# Editing an antibody Fv against an actinomycete regulator

The target is a predicted transcriptional regulator from Actinomycetes.

Target sequence: MHGLGELEAAVMDVLWREQPLKVRDVLDRLETGKKLAYTTVMTVLDNLHRKGWVTRELEGKAYRYEPALSRAEAAARTVRDVLVSSGDPEAVLMHFAQSATERESELLRRALPKKKRSSAS

Starting Fv, numbered sequentially along each chain: VH: EVQLVESGGGLVQPGGSLRLSCAASGFTFSDYIMNWVRQAPGKGLEWVGQIFPSTYDGTTHYAESVKGRFTISRDDSKNSLYLQMNSLKTEDTAVYYCARYSIRRRDGFYWGQGTTVTVSS VL: DIVMTQTPLSLSVTPGQPASISCKSSQSFEEILRALGPNWVLQKPGQSPQRLIYEASKRFSGVPDRFSGSGSGTDFTLKISRVEAEDVGVYYCMQIVDGLTFGQGTKLEIK

Computed backbone of the complex, before any changes:
Amino acid sequence: MHGLGELEAAVMDVLWREQPLKVRDVLDRLETGKKLAYTTVMTVLDNLHRKGWVTRELEGKAYRYEPALSRAEAAARTVRDVLVSSGDPEAVLMHFAQSATERESELLRRALPKKKRSSAS
Amino acid sequence: EVQLVESGGGLVQPGGSLRLSCAASGFTFSDYIMNWVRQAPGKGLEWVGQIFPSTYDGTTHYAESVKGRFTISRDDSKNSLYLQMNSLKTEDTAVYYCARYSIRRRDGFYWGQGTTVTVSS
Amino acid sequence: DIVMTQTPLSLSVTPGQPASISCKSSQSFEEILRALGPNWVLQKPGQSPQRLIYEASKRFSGVPDRFSGSGSGTDFTLKISRVEAEDVGVYYCMQIVDGLTFGQGTKLEIK
Repeated sequence: MHGLGELEAAVMDVLWREQPLKVRDVLDRLETGKKLAYTTVMTVLDNLHRKGWVTRELEGKAYRYEPALSRAEAAARTVRDVLVSSGDPEAVLMHFAQSATERESELLRRALPKKKRSSAS
Repeated sequence: EVQLVESGGGLVQPGGSLRLSCAASGFTFSDYIMNWVRQAPGKGLEWVGQIFPSTYDGTTHYAESVKGRFTISRDDSKNSLYLQMNSLKTEDTAVYYCARYSIRRRDGFYWGQGTTVTVSS
Repeated sequence: DIVMTQTPLSLSVTPGQPASISCKSSQSFEEILRALGPNWVLQKPGQSPQRLIYEASKRFSGVPDRFSGSGSGTDFTLKISRVEAEDVGVYYCMQIVDGLTFGQGTKLEIK
């Protein structure tokens, strides 16, 4: 995911599978192959919150975290960020469209809103 | 101004108990991770343990050398941190410092003046 | 447990000269863990510890700019560009990732 480090991505995967979770709950579910400290997971969740990837609410007196975006929404955000940073998003979209499979073309047609063309389509 | 004032130190025999207090002022106590750090005569600094804010479930962590014997607690309504020390040993003889550790780090690391505990038969 | 190893353990410096203290950690501080990078603390004779550096390289408020921290991964350095008499004491690096643990300390003295 664009803008996420490896550990941040792992935490998001935990939360997309199960939510809401406290810091301890996320720590217990991480499968990283090495033991992580509580403060490390707390810091990751804090960074994700500041970046808008998760929301948190007090339940009782402790924070519980959940994704701000679905996995699909997050992936779409990454694609949009690539387009914005490309310097020529129209050219990028045209190349993608020209190389789209028949299935991809059909899905795009179904997903796009139906609007009449602008005066200069 | 930020102030941390430790009290409750004294002379105690091995196997005895003692309770230390740290009175805090000049900041929003309930927002901070609080720590106990000790220094034996002629030795370096040694962490004893920490307690998180209630927004992190009041999570506590202890150094292995004190686990099971020492208990950290806090009373946010009294801006006070406590260390209950049981089954004291001669190697627990030290100056005990209360230390505020900032969640935001930039403004947060302050030390008290210390209180002396002597464990001697 | 995270181990912090300081070198040298003792340092004698002529006033006005630079000083350098090394700290090696068993825990790597890369990417997200840079936000938890080690702190540096000074304990002057007869005083409680006082803060110097957080996140490996950032000075706490009120710390003179002759103090600088640097490093990444497992290797960190505290430098004093021009040592003054008031800089005498014991310097500790410390980790904040899994509880707190301190290096052995480096005693700085004036020649």

Every structure and binding outcome here comes from a computed prediction, and none is measured.

## The heavy-chain CDR-H2 loop

We begin with heavy-chain Tyr56 to Ile, and predicted affinity decreases. In the starting design, our baseline, this tyrosine rests against the target's Val23, Met42 and Tyr63, while its backbone hydrogen bonds to target Tyr38. The mutant cannot be placed reliably on the target, so we can only infer that a short, branched side chain covers this surface less well than a ring.

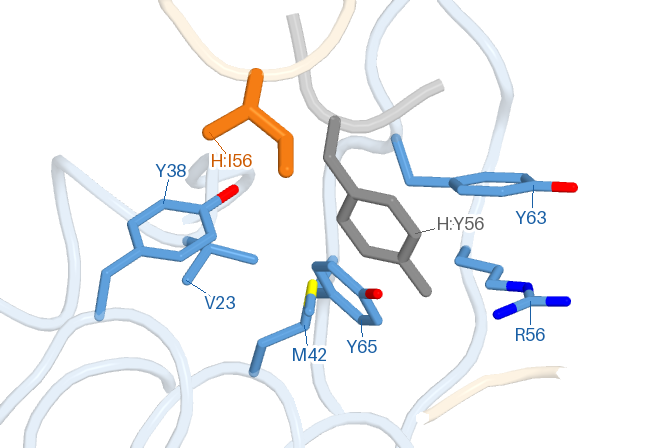
Heavy-chain Tyr56 to Ile, with the old side chain gray, the new one orange, and target residues including Val23, Met42 and Tyr63 blue. Only one of the repeated predictions is pictured each time, with dashes for its possible hydrogen bonds; the text follows the consensus of the predictions, so the two can differ.

Now take heavy-chain Tyr56 to Ile together with light-chain Ala35 to Gln. This mutant underperforms by a wide margin in silico. The alanine only grazes target Thr43, and again we have no trustworthy structure of the mutant. Since the pair fares worse than isoleucine alone, glutamine may add a cost, perhaps through crowding.

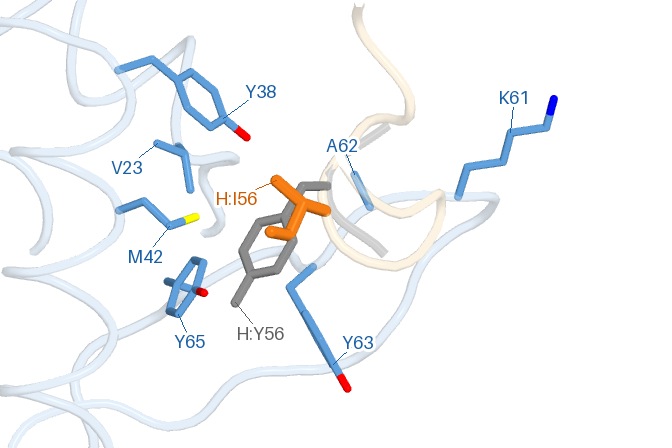
Heavy-chain Tyr56 to Ile, near target Val23, Tyr38, Met42 and Tyr63.

Next door, heavy-chain Asp57 to Glu is expected to enhance affinity greatly. Aspartate forms a salt bridge with target Lys22. Glutamate lies along the target's Lys22, Arg24 and Tyr38, hydrogen bonding to the Arg24 backbone and to Tyr38. The charge is the same, so the likely advantage is the reach of an extra methylene.

Notice that other residues respond. Heavy-chain Tyr56 gains a hydrogen bond to target Arg56, heavy-chain Thr59 gains one to target Arg24, and heavy-chain Arg104 meets target Asp46. This mutant becomes the baseline.

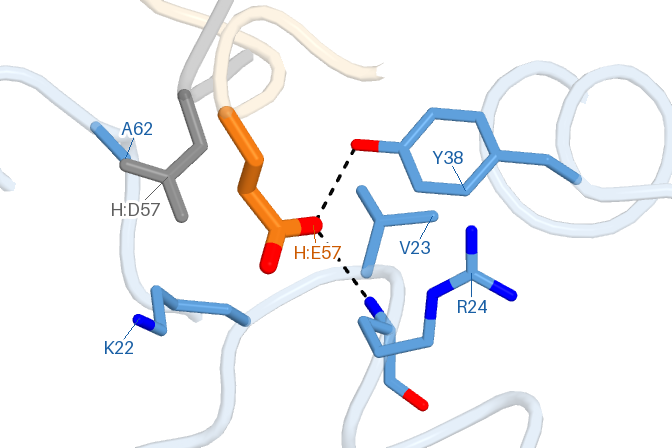
Heavy-chain Asp57 to Glu, beside target Lys22, Arg24 and Tyr38.

With heavy-chain Phe52 to Ile, predicted affinity decreases sharply. The phenylalanine sits against Tyr38 and Met42 on a target helix, and the mutant's placement is too uncertain to interpret. Isoleucine is also hydrophobic, which suggests that this spot needs the size or flat face of the ring.

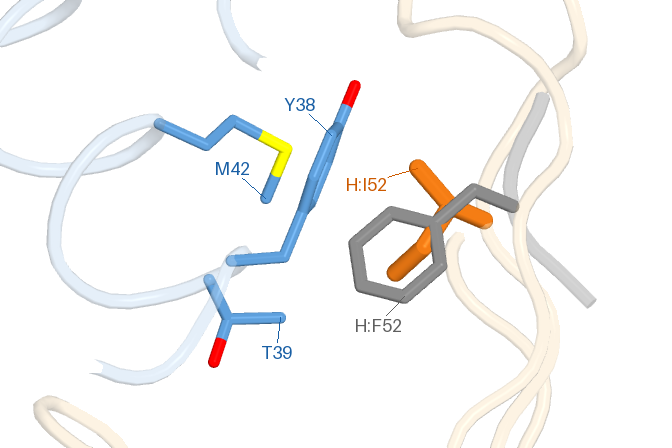
Heavy-chain Phe52 to Ile, facing target Tyr38, Thr39 and Met42.

Our next mutant combines heavy-chain Glu57 to Asp with heavy-chain Tyr101 to Thr, and it strongly underperforms in silico. Aspartate returns to its salt bridge with target Lys22, giving up the hydrogen bonds to target Arg24 and Tyr38. Heavy-chain Thr59 loses its bond to that arginine too. Position 101, in CDR-H3, has no consistent target contact with either side chain. Given what glutamate does alone, reversing it could explain the loss, though we cannot exclude an effect of the threonine.

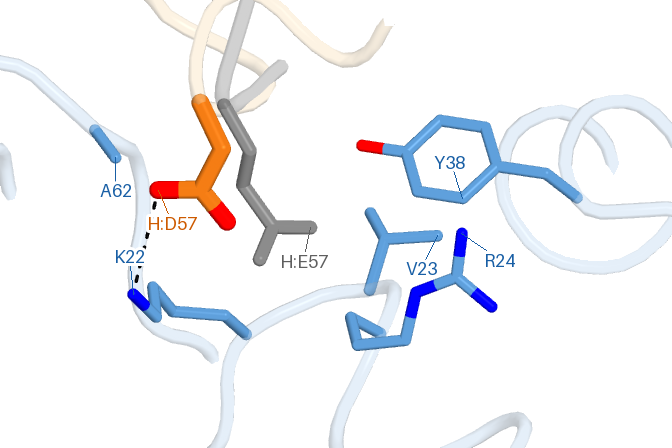
Heavy-chain Glu57 to Asp, beside target Lys22, Arg24 and Tyr38.

Pair heavy-chain Ser54 to Ala with light-chain Gly37 to Ser, and predicted affinity increases. Heavy-chain Ser54 only brushes the target's Lys61 and Ala62, whereas alanine settles against Lys61, plausibly along its hydrocarbon stem. Light-chain position 37 makes no lasting target contact before or after, though replacing glycine could restrain its loop.

Elsewhere, light-chain Leu36 picks up target Thr40. Some packing also disappears: heavy-chain Ile103 with target Met42, heavy-chain Arg104 with target Asp46, and light-chain Ile32 with target Val44. We cannot divide the credit, and both edits join Glu57 in the baseline.

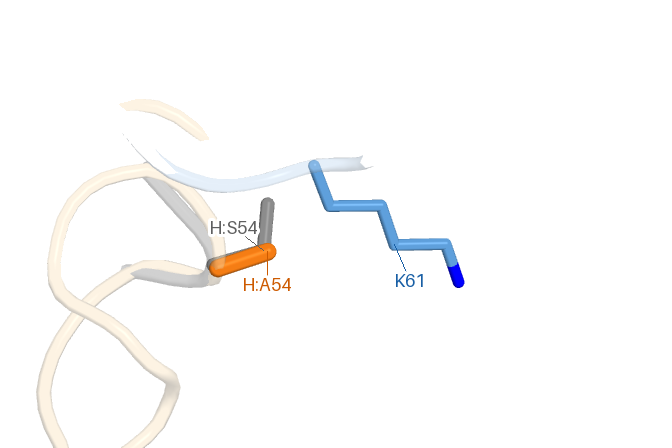
Heavy-chain Ser54 to Ala, next to target Lys61.

## The light-chain loops

Over in CDR-L1, light-chain Leu36 to Lys is expected to reduce affinity substantially. Leucine nestles against the target's Thr40 and Thr43, while lysine only skims Thr43. Light-chain Ile32 and Leu33 gain some packing, but heavy-chain Arg104 loses its salt bridge to target Asp46 and its hydrogen bond to target Asn47. A reasonable reading is that the threonine methyl groups suit a compact, nonpolar partner better than a long, charged one.

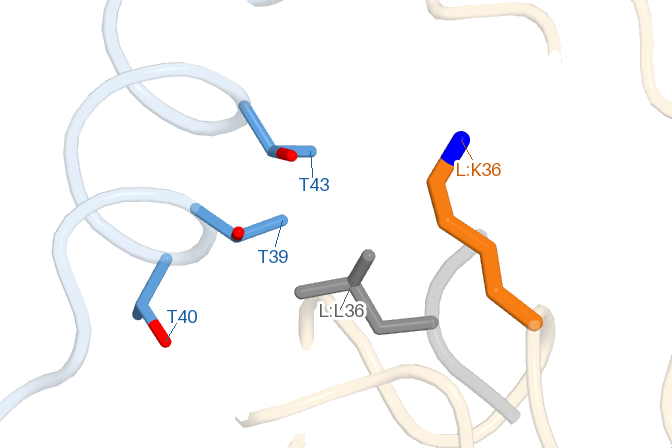
Light-chain Leu36 to Lys, facing target Thr39, Thr40 and Thr43.

In CDR-L3, light-chain Asp98 to Glu leaves predicted affinity about the same. Contact with target Ala37 loosens, while heavy-chain Ile33 gains packing against target Met42. The longer acid appears to find no new polar partner here, and the baseline keeps aspartate.

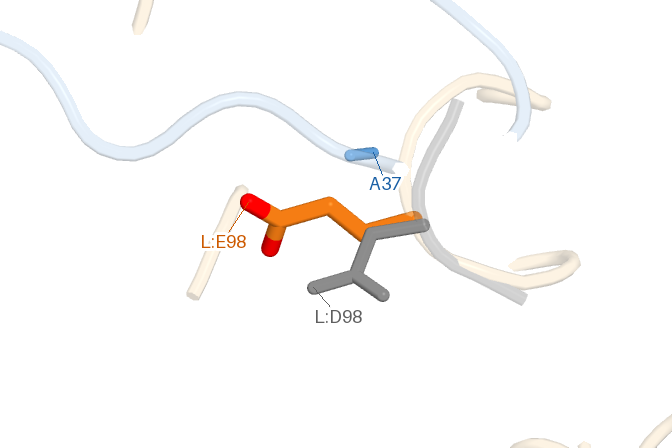
Light-chain Asp98 to Glu, next to target Ala37.

## Around the target's Met42 and Val44

Back in CDR-H2, we combine heavy-chain Ala54 to Ser with heavy-chain Tyr56 to Asp. The mutant underperforms in silico. Serine loosens the contact with target Lys61. Aspartate keeps the backbone hydrogen bond to target Tyr38 and still meets Tyr38 and Met42, but no longer reaches Val23 or Tyr63. Among other shifts, heavy-chain Glu57 gains a salt bridge to target Lys22, and heavy-chain Arg104 loses its bond to target Asn47. A small acid seems poorly suited to this nonpolar patch, although either edit could contribute.

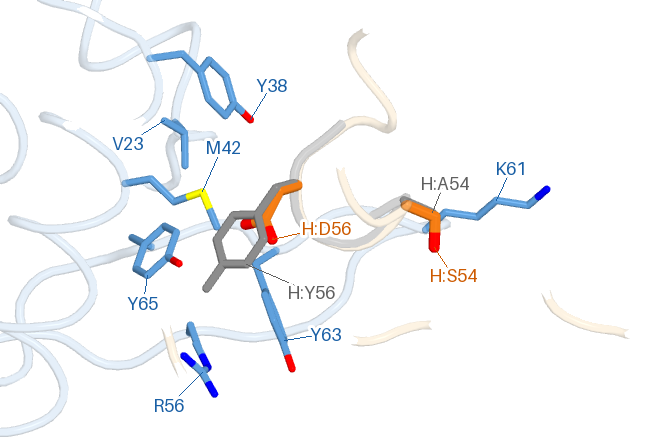
Heavy-chain Tyr56 to Asp and Ala54 to Ser, near target Val23, Tyr38, Met42, Lys61 and Tyr63.

For heavy-chain Ile33 to Phe, in CDR-H1, predicted affinity decreases. Isoleucine scarcely reaches target Met42, and phenylalanine makes fuller contact with it. Meanwhile, heavy-chain Glu57 gains a salt bridge to target Lys22 but stops packing against target Arg24. Perhaps the larger ring nudges CDR-H2 out of place, since the local contact alone does not explain the result.

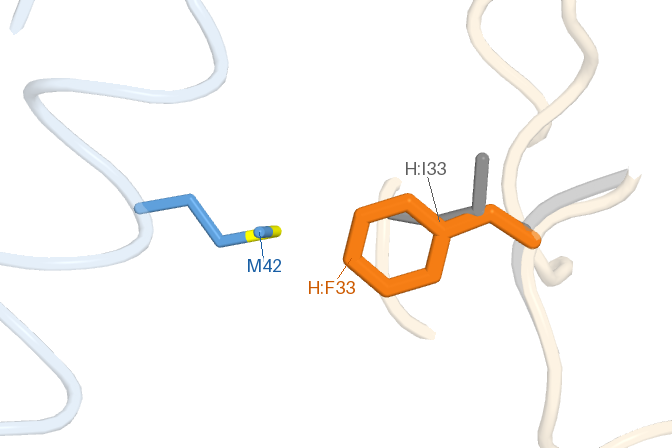
Heavy-chain Ile33 to Phe, next to target Met42.

Light-chain Leu33 to Thr with light-chain Val97 to Lys is expected to reduce affinity. Leucine lies against the target's Thr43 and Val44, whereas threonine has only a glancing contact with Thr40. At position 97, both side chains stay at the fringe of target Ala37, Thr39 and Thr40. Light-chain Ile32 gains some packing, and light-chain Leu36 trades target Thr40 for Thr39. Lost hydrophobic contact at position 33 is a plausible cause, but the new lysine may matter too.

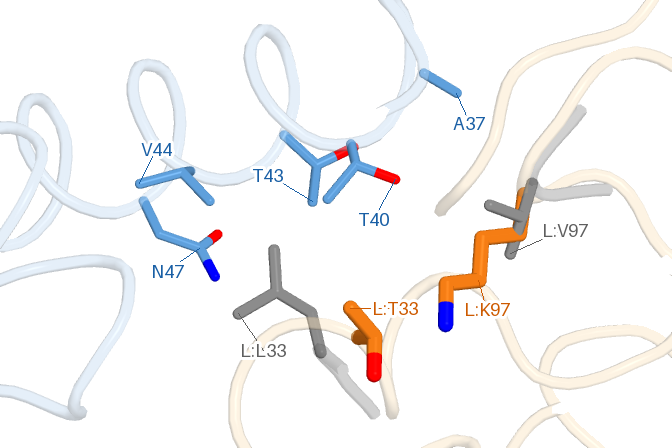
Light-chain Leu33 to Thr and Val97 to Lys, near target Ala37, Thr40, Thr43 and Val44.

Consider heavy-chain Tyr56 to Arg alongside heavy-chain Ile103 to Val. In silico, the pair underperforms the baseline. The arginine keeps the backbone bond to target Tyr38 and the contacts with Met42 and Tyr63. It even adds a salt bridge to target Asp46 and a hydrogen bond to target Tyr65.

But it leaves target Val23 and brings a positive charge close to the target's own Arg56, while heavy-chain Arg104 loses its salt bridge to Asp46. So the new bridge may merely replace an existing one. Valine also gives up isoleucine's faint contacts with target Thr39, Met42 and Thr43, and we cannot separate the effects.

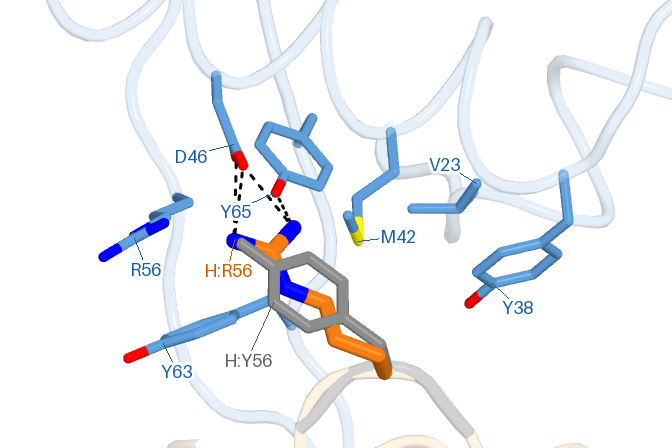
Heavy-chain Tyr56 to Arg, among target Met42, Asp46, Arg56, Tyr63 and Tyr65.

## CDR-L1 and the target helix

When we combine light-chain Leu36 to Tyr with light-chain Asp98 to Phe, predicted affinity decreases steeply. Tyrosine hydrogen bonds to target Thr43, and its packing shifts from Thr40 to Thr39. Phenylalanine rests against target Ala37, as aspartate does. Farther away, heavy-chain Arg104 loses its bonds to target Asp46 and Asn47, while heavy-chain Tyr56 gains one to Asp46. Lysine at light-chain position 36 disrupts Arg104 similarly, which casts suspicion on replacing that leucine without clearing the other edit.

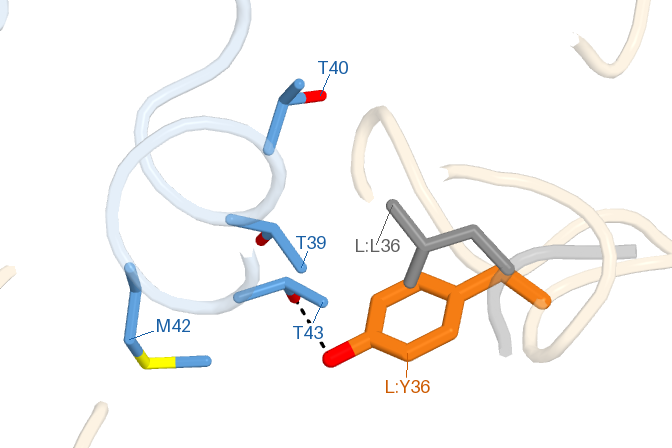
Light-chain Leu36 to Tyr, facing target Thr39, Thr40, Met42 and Thr43.

On its own, light-chain Leu33 to Asn underperforms in silico. Leucine's packing against target Thr43 and Val44 dwindles to a light touch on Val44, and heavy-chain Thr55 loses its backbone hydrogen bond with target Lys61. Asparagine is close to leucine in size but polar. Together with the threonine mutant, this suggests a preference for a hydrophobic side chain here.

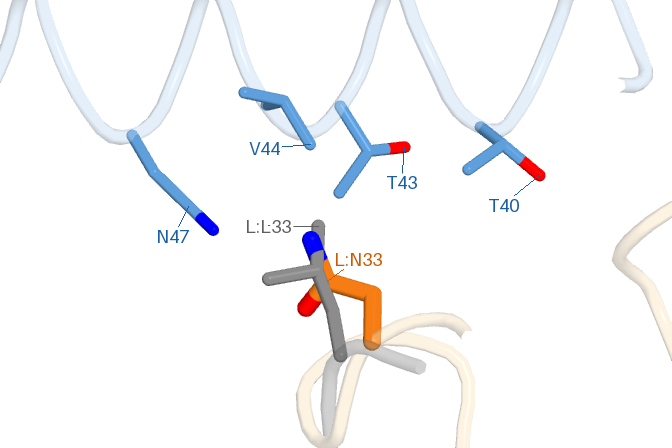
Light-chain Leu33 to Asn, near target Thr40, Thr43, Val44 and Asn47.

## CDR-H2 and CDR-H3

Heavy-chain Tyr56 to Ser is expected to reduce affinity. Serine holds on to target Tyr38, backbone hydrogen bond included, but loses the target's Val23, Met42 and Tyr63 and the bond to its Arg56. We can infer that the backbone bond is not enough. Tyrosine offers a broad ring with a polar tip, a combination that isoleucine, aspartate, arginine and serine all lack.

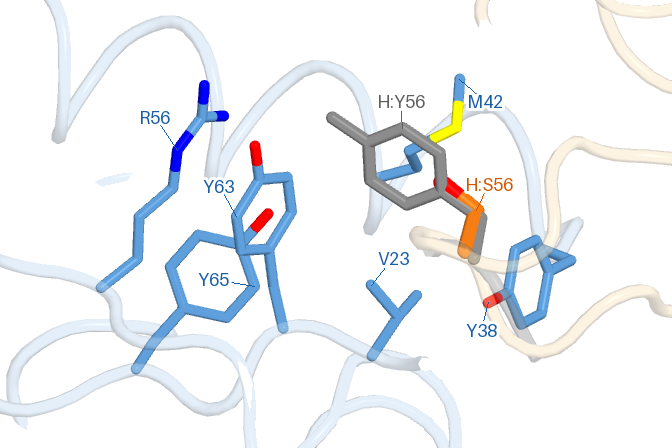
Heavy-chain Tyr56 to Ser, among target Val23, Tyr38, Met42, Arg56 and Tyr63.

Put heavy-chain Ala54 to Tyr together with heavy-chain Ile103 to Lys, and we see a large decrease in predicted affinity. Tyrosine contacts target Lys61, as alanine does, and lysine lies against target Thr43, which isoleucine only brushes. Despite some gains elsewhere, heavy-chain Thr55 loses its backbone bond with target Lys61, and light-chain Leu36 leaves target Thr40. The bulky ring may disturb the backbone pairing, or the added charge may sit poorly beside heavy-chain Arg104. This mutant cannot tell us which.

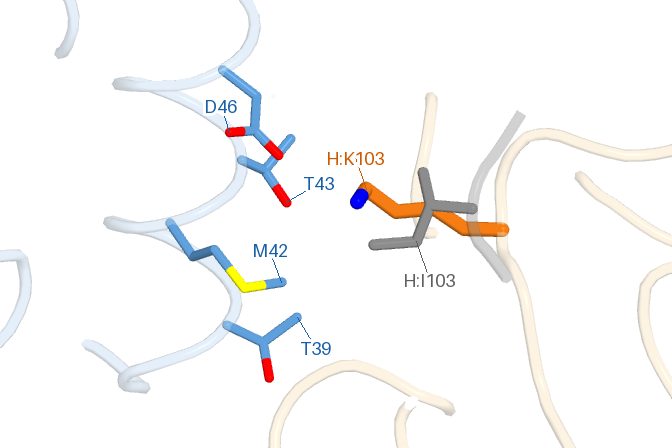
Heavy-chain Ile103 to Lys, facing target Thr39, Met42, Thr43 and Asp46.

## The whole interface

Our best design, then, carries heavy-chain Ser54 to Ala, heavy-chain Asp57 to Glu and light-chain Gly37 to Ser. It far outperforms the starting design in silico, and its interface is predicted with moderate confidence.

Final sequence: VH: EVQLVESGGGLVQPGGSLRLSCAASGFTFSDYIMNWVRQAPGKGLEWVGQIFPATYEGTTHYAESVKGRFTISRDDSKNSLYLQMNSLKTEDTAVYYCARYSIRRRDGFYWGQGTTVTVSS VL: DIVMTQTPLSLSVTPGQPASISCKSSQSFEEILRALSPNWVLQKPGQSPQRLIYEASKRFSGVPDRFSGSGSGTDFTLKISRVEAEDVGVYYCMQIVDGLTFGQGTKLEIK

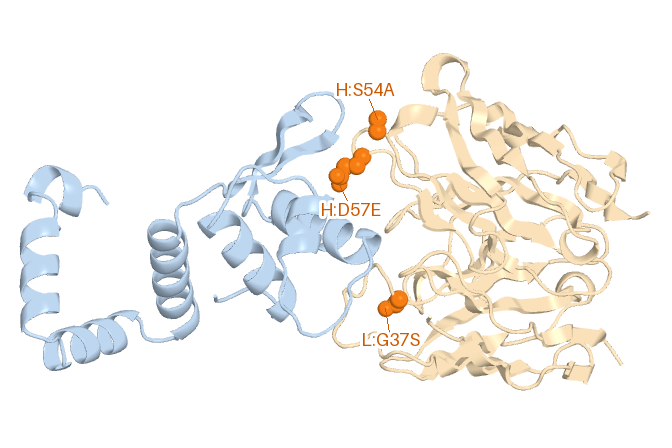
The final complex, with the target pale blue, the binder pale orange, and side chains that differ from the start as orange spheres.

So what does this target want? The predictions favor an interface built around heavy-chain CDR-H2. They favor an aromatic Phe52 against target Tyr38 and Met42, and Tyr56 spanning target Val23, Met42 and Tyr63. The clearest gain comes from heavy-chain Glu57, an acid long enough to hydrogen bond to target Tyr38 and the Arg24 backbone. A small alanine at heavy-chain position 54 is favored in combination with light-chain Ser37, leaving heavy-chain Thr55 paired with the backbone of target Lys61 and Tyr63.

Along the helix, the predictions favor nonpolar leucines at light-chain positions 33 and 36, covering target Thr40, Thr43 and Val44. Heavy-chain Arg104's bonds to target Asp46 and Asn47 also look worth preserving, though that evidence is indirect.

They argue against removing the CDR-H2 rings, making those leucines polar or charged, and placing phenylalanine at heavy-chain position 33. And they caution us that a new local contact can come with lower predicted affinity when it displaces contacts elsewhere.